The problem at this site on eukaryotic translation initiation factor 3 subunit K was how to cover aromatic and aliphatic side chains while also satisfying the charged and polar groups scattered among them. The binder was a 66-residue miniprotein that met the site with two helices. Nothing was tested at the bench, so all structures and effects on binding are a model's predictions.

Target sequence: MAMFEQMRANVGKLLKGIDRYNPENLATLERYVETQAKENAYDLEANLAVLKLYQFNPAFFQTTVTAQILLKALTNLPHTDFTLCKCMIDQAHQEERPIRQILYLGDLLETCHFQAFWQALDENMDLLEGITGFEDSVRKFICHVVGITYQHIDRWLLAEMLGDLSDSQLKVWMSKYGWSADESGQIFICSQEESIKPKNIVEKIDFDSVSSIMASSQ

Starting binder: GSERERMKAILRRILRQLFARWNRARRRRDALAARGLTGSRAYRRYEAIMRMLEEDIKEVVALLQQ

Each mutant was built on and compared with the template, meaning the best design up to that point, initially the starting binder.

The first mutant had isoleucine in place of Arg44, a residue on the binder's second helix with no lasting target contact. Predicted binding was essentially unchanged, and the template stayed. Isoleucine found no partner either, which probably explains why trading charge for hydrocarbon mattered so little.

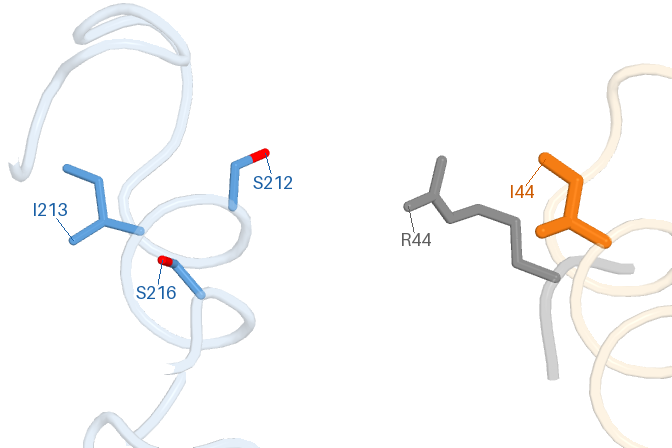
Isoleucine (orange) in place of binder Arg44 (gray), with target Ser212, Ile213 and Ser216 (blue). In every panel, a dashed line is a polar contact in that particular model; a bond that most other predictions lack is treated as absent in the text.

Next came leucine in place of Met52, which lay on the second helix against target Leu84, Cys87 and Met88. The calculation favored this swap, and it entered the template. Leucine rested only on target Leu84 in this structure, so extra contacts did not explain the gain. Its branched, less flexible side chain may have cost less to hold still against that nonpolar patch.

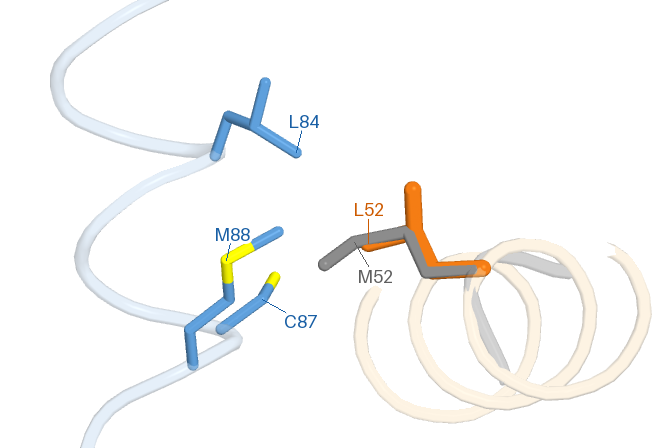
Leucine in place of binder Met52, with target Leu84, Cys87 and Met88.

Lysine was then tried in place of Glu3, which sat early in the first helix near the like charge of target Glu24. This made no real difference to predicted binding and was not kept. Lysine had no stable contact, and the salt bridge from binder Arg6 to target Glu24 disappeared, perhaps cancelling any relief from repulsion.

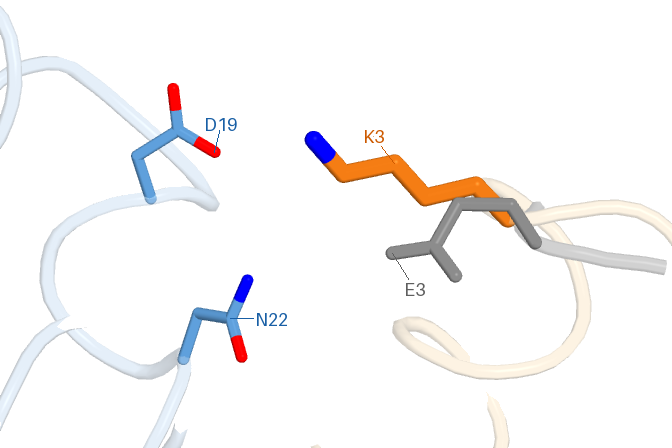
Lysine in place of binder Glu3, with target Asp19 and Asn22.

Another mutant put glutamine in place of Glu55, a second-helix residue without a regular partner on the target. The calculation was indifferent, so the template stood. The neutral amide only grazed target Ser217, suggesting that charge mattered little here.

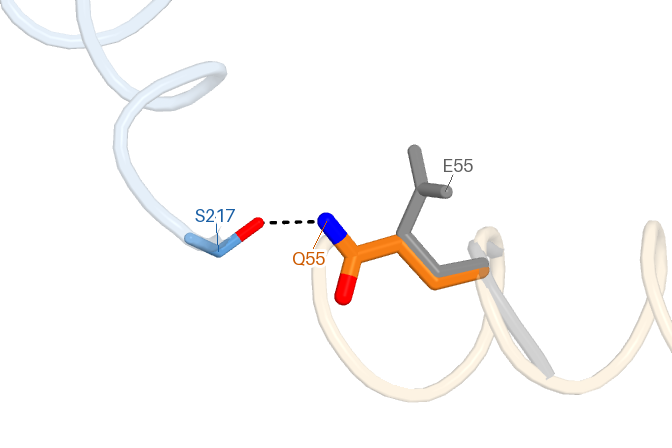
Glutamine in place of binder Glu55, with target Ser217 and the old binder overlaid on the new pose.

Three swaps then came together: lysine in place of Glu3, glutamate in place of Arg45 and leucine in place of Ala48. Binder Glu3 had been near target Glu24, while on the second helix Arg45 had brushed target Cys87 and Ala48 had made no consistent contact. Predicted binding was improved, and all three were carried forward.

Binder Glu45 formed a salt bridge with target Lys86 and lay against target Cys87, Leu48 covered target Leu84 and Cys87, and Lys3 just reached target Asn22. Elsewhere, binder Met7 gained contact with target Tyr21, and binder Arg41 paired with target Glu110. Matching the target's lysine with an acid and covering more nonpolar surface are plausible reasons, particularly as the swap at position 3 had been neutral alone, but neither was tested separately.

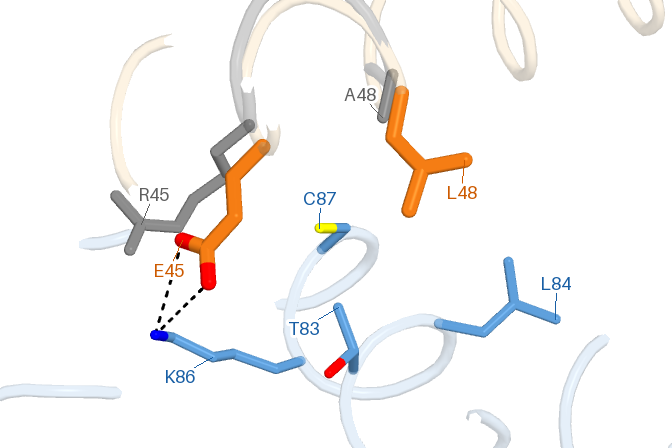
Glutamate in place of binder Arg45 and leucine in place of Ala48, with target Thr83, Leu84, Lys86 and Cys87.

The following mutant combined arginine in place of Glu45, valine in place of Leu52 and glutamate in place of Asp56. In the template, Glu45 engaged target Lys86 and Cys87, Leu52 now touched target Leu84 and Met88, and Asp56 formed a salt bridge with target Lys52. The set was strongly disfavored by the calculation and dropped.

Binder Arg45 held no contact, Val52 reached only target Leu84, and Glu56 leaned on target Lys52 and Phe56 without the salt bridge. Binder Gln17 also lost its hydrogen bond to the backbone of target Phe56, and binder Arg41 lost its pairing with target Glu110. The broken polar links probably contributed, though no single swap could be blamed.

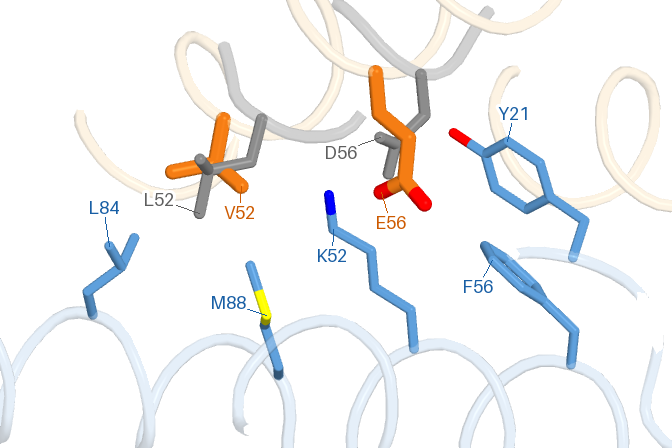
Glutamate in place of binder Asp56 and valine in place of Leu52, with target Tyr21, Lys52, Phe56, Leu84 and Met88.

Lysine went in place of Arg41, a second-helix residue that paired with target Asp107 and Glu110 while lying near the positive target Lys86. Predicted binding stayed about level, and arginine was retained. Lysine remained near target Lys86 and bridged only to target Asp107, so the Glu110 pairing appeared dispensable.

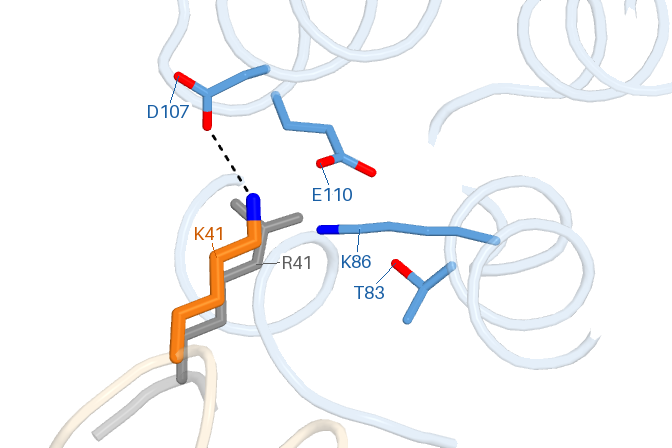
Lysine in place of binder Arg41, with target Thr83, Lys86, Asp107 and Glu110.

Then came lysine in place of Glu45, methionine in place of Leu52 and phenylalanine in place of Leu63. The acid had paired with target Lys86, Leu52 had met target Leu84 and Met88, and Leu63, late in the second helix, had covered target Gly17, Ile18 and Tyr21. The combination was predicted to weaken binding and was set aside.

The binder shifted, with Lys45 only skimming target Cys87 and Phe63 touching just target Ile18, while Met52 kept leucine's partners. Binder Asp56 gained a hydrogen bond to target Tyr21, and binder Arg41 parted from target Glu110. Charge reversal, a poorly fitting ring and the return to methionine could each have played a part.

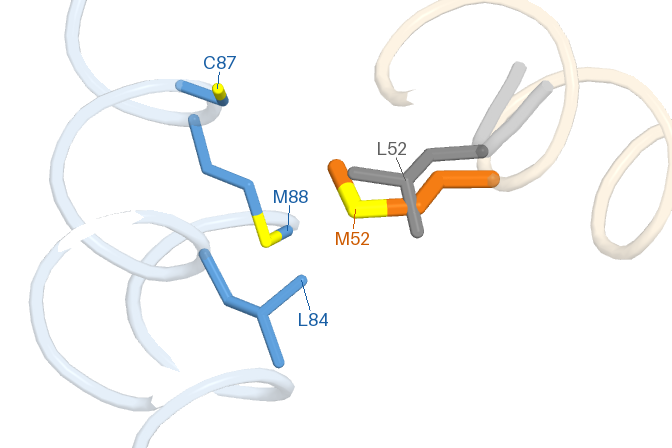
Methionine in place of binder Leu52, with target Leu84, Cys87 and Met88.

A single swap put lysine in place of Val60, which sat on the second helix against target Tyr21. Predicted binding was sharply reduced, and valine stayed. The model could not place this mutant reliably, leaving no contacts to interpret. One possibility is that a long, charged side chain could not be accommodated where a compact nonpolar one had met the ring.

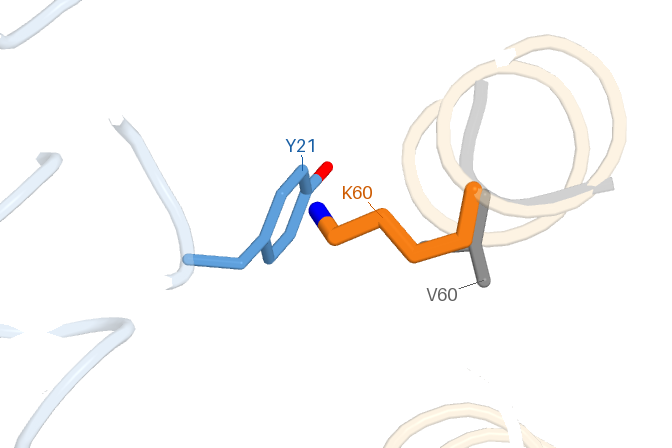
Lysine in place of binder Val60, with target Tyr21 and the mutant overlaid on the template's pose.

Serine was tried in place of Met7, which stretched from the first helix across target Ile18, Tyr21 and Asn22. The calculation disfavored it, and the template was kept. Serine touched only target Ile18, and was probably too short and polar to cover the same surface.

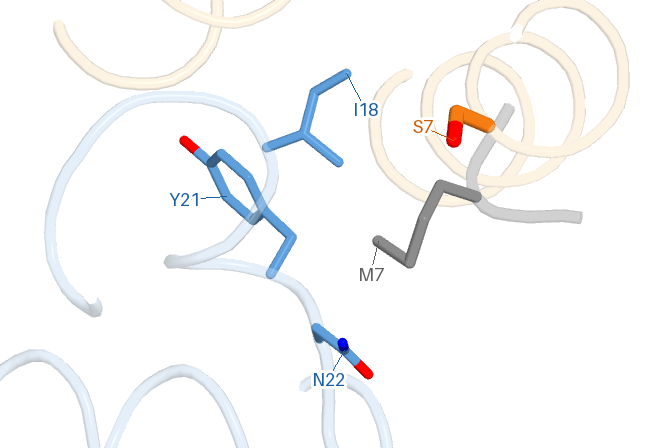
Serine in place of binder Met7, with target Ile18, Tyr21 and Asn22.

The next mutant had tryptophan in place of Ile49, a second-helix residue resting on target Cys87. It was predicted to weaken binding greatly and was discarded. Tryptophan still touched that cysteine, but binder Glu45 no longer did. So small a contact change hardly explains the size of the loss, although the bulky indole may have crowded its neighbors.

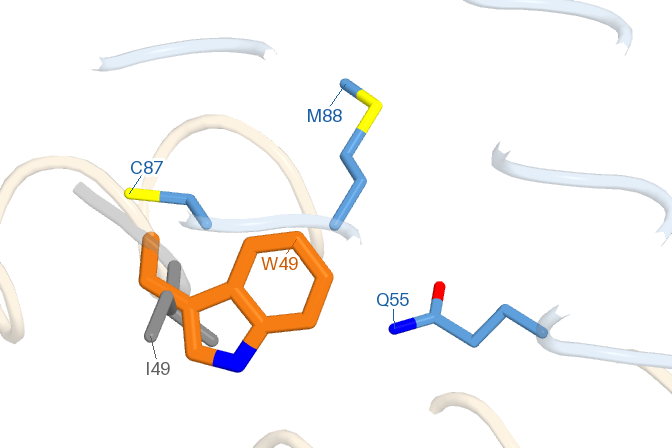
Tryptophan in place of binder Ile49, with target Gln55, Cys87 and Met88.

On the first helix, isoleucine went in place of Leu18, which lay against target Phe56. This swap was predicted to strengthen binding, and the mutant became the template. Isoleucine had the same partner, so the contacts offered no explanation. Branching closer to the backbone may have fitted the ring more snugly.

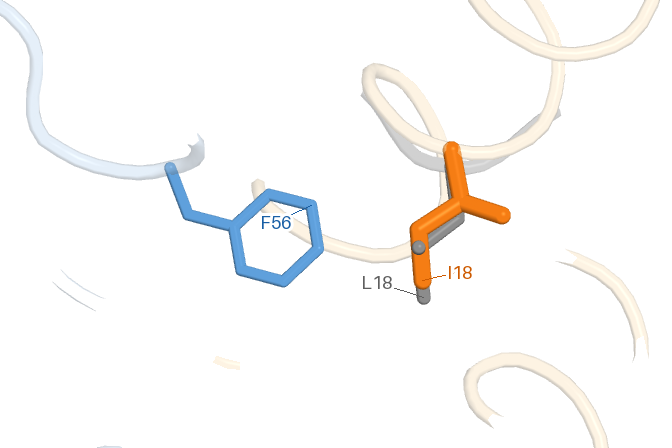
Isoleucine in place of binder Leu18, with target Phe56.

Another combination brought tryptophan in place of Met7, threonine in place of Arg21 and phenylalanine in place of Val60. Binder Met7 and Val60 had both touched target Tyr21, while Arg21, on the first helix, had hydrogen-bonded to the backbone of target Gln55 and paired with target Asp90. Predicted binding was greatly reduced, and none of the swaps was kept.

In the shifted complex, binder Trp7 scarcely reached target Ile18, Thr21 only brushed target Gln55 and Phe56, and Phe60 stayed on target Tyr21. Binder Arg6, Leu11 and Arg13 also lost contacts. Larger rings and a missing polar anchor may together have unseated the first helix.

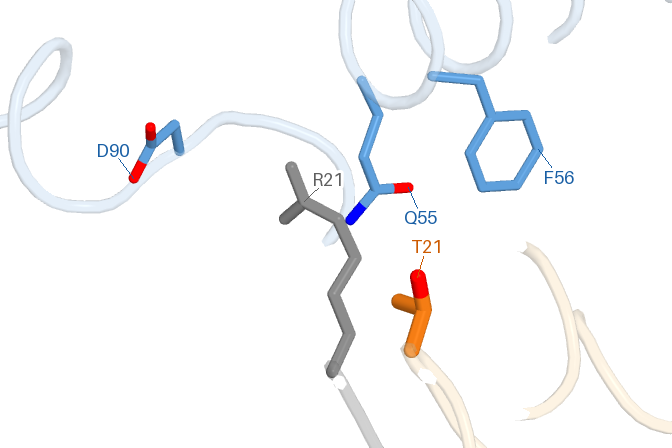
Threonine in place of binder Arg21, with target Gln55, Phe56 and Asp90.

Valine was then tried alone in place of Arg21, the partner of target Gln55 and Asp90. It was disfavored by the calculation, so arginine remained. Valine lay against target Gln55 and Phe56 but could supply neither the hydrogen bond nor the salt bridge. The binder moved, gaining nonpolar contacts with target Ile18 and Tyr21, while its Arg6 lost target Glu24 and its Met7 lost target Tyr21 and Asn22. Arginine's directional bonds seemed to help hold the helix in register.

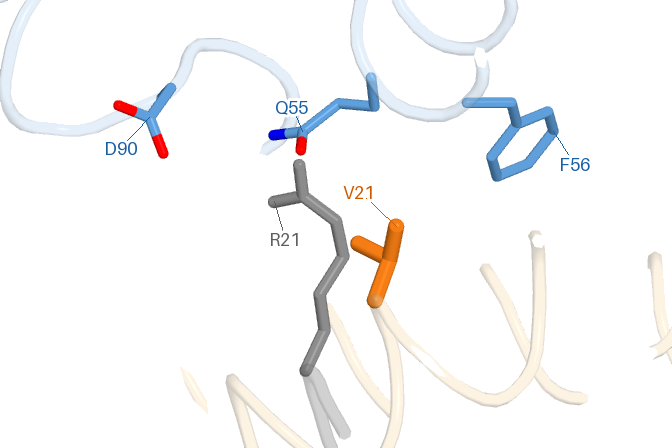
Valine in place of binder Arg21, with target Gln55, Phe56 and Asp90.

A further mutant carried tyrosine in place of Met7, tyrosine in place of Asp56 and alanine in place of Glu59. The methionine had covered target Ile18, Tyr21 and Asn22, the aspartate had paired with target Lys52, and the glutamate had bridged to target Arg20 and hydrogen-bonded to target Tyr21. The calculation disfavored it heavily, and the template stood.

The binder docked differently, with Tyr56 against target Pro78 and Thr80 and hydrogen-bonded to the proline's backbone. Binder Tyr7 and Ala59 had no lasting partners. Removing both acids may have released the original arrangement, though the added rings could also have been responsible.

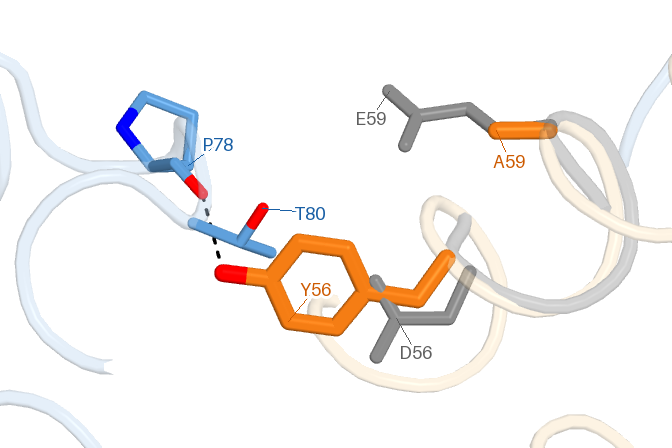
Tyrosine in place of binder Asp56 and alanine in place of Glu59, with target Pro78 and Thr80 and the old binder overlaid on the new pose.

Glycine went in place of Arg13, a first-helix residue that hydrogen-bonded to target Asn57 and the backbone of target Phe56. Predicted binding was about the same, and the swap was not adopted. Glycine made neither bond, suggesting that they had been worth little, perhaps because water could satisfy the same groups.

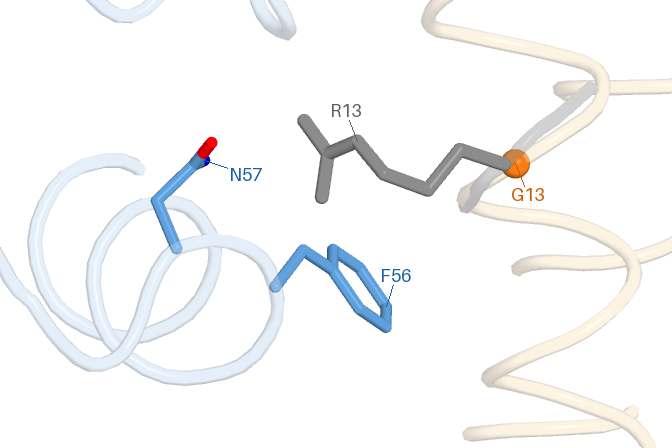
Glycine in place of binder Arg13, with target Phe56 and Asn57.

Glutamine in place of Glu55 came up again on the newer template, where the glutamate still lacked a partner. Once more the calculation showed no clear preference, and the template was retained. Glutamine made no sustained contact, consistent with a position outside the working interface.

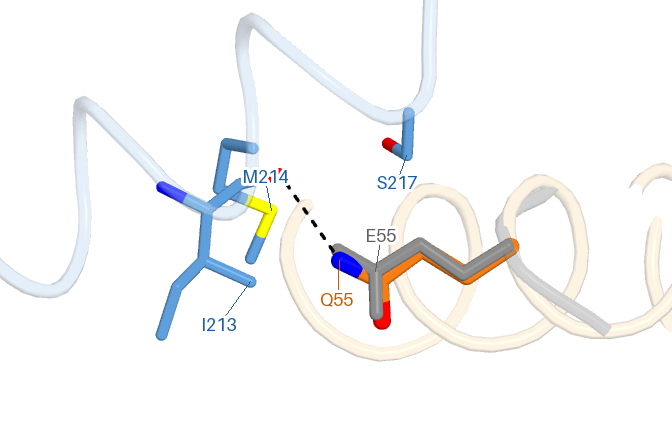
Glutamine in place of binder Glu55, with target Ile213, Met214 and Ser217.

The best design overall carried lysine in place of Glu3, isoleucine in place of Leu18, glutamate in place of Arg45, and leucine in place of both Ala48 and Met52. Its predicted binding was greatly improved over the start, and its interface was modelled with confidence.

Final binder: GSKRERMKAILRRILRQIFARWNRARRRRDALAARGLTGSRAYREYELIMRLLEEDIKEVVALLQQ

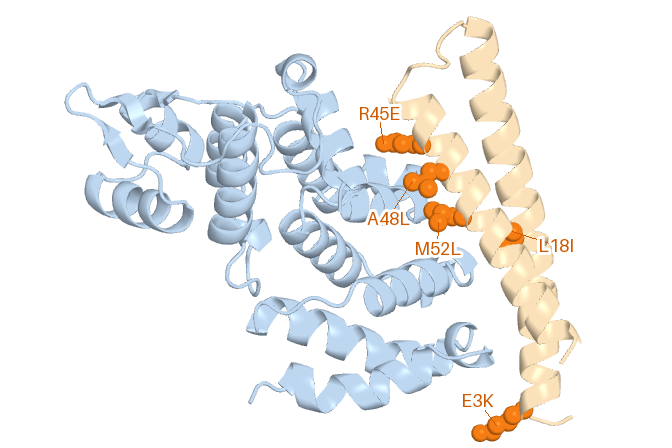
The whole final complex, with the target pale blue, the binder pale orange and the side chains that differ from the start as orange spheres.

For this target, the predictions favored aliphatic side chains of moderate size over the nonpolar patches. Binder Met7, Leu11, Ile14, Ile18, Val60 and Leu63 covered the region of target Ile18, Tyr21 and Phe56, while binder Leu48, Ile49 and Leu52 covered target Leu84, Cys87 and Met88. Around these, the favored design matched charges: binder Arg21 with target Asp90, Glu45 with target Lys86, Asp56 with target Lys52 and Glu59 with target Arg20. Of those four positions, only 21 was changed on its own. Binder positions 3, 13, 41, 44 and 55 tolerated the single swaps tried.

The calculations argued against serine at binder position 7, valine at 21, tryptophan at 49 and lysine at 60. Less directly, through combined swaps, they also discouraged a positive charge at 45, loss of the salt bridges at 56 and 59, and aromatic rings at 7, 56, 60 and 63.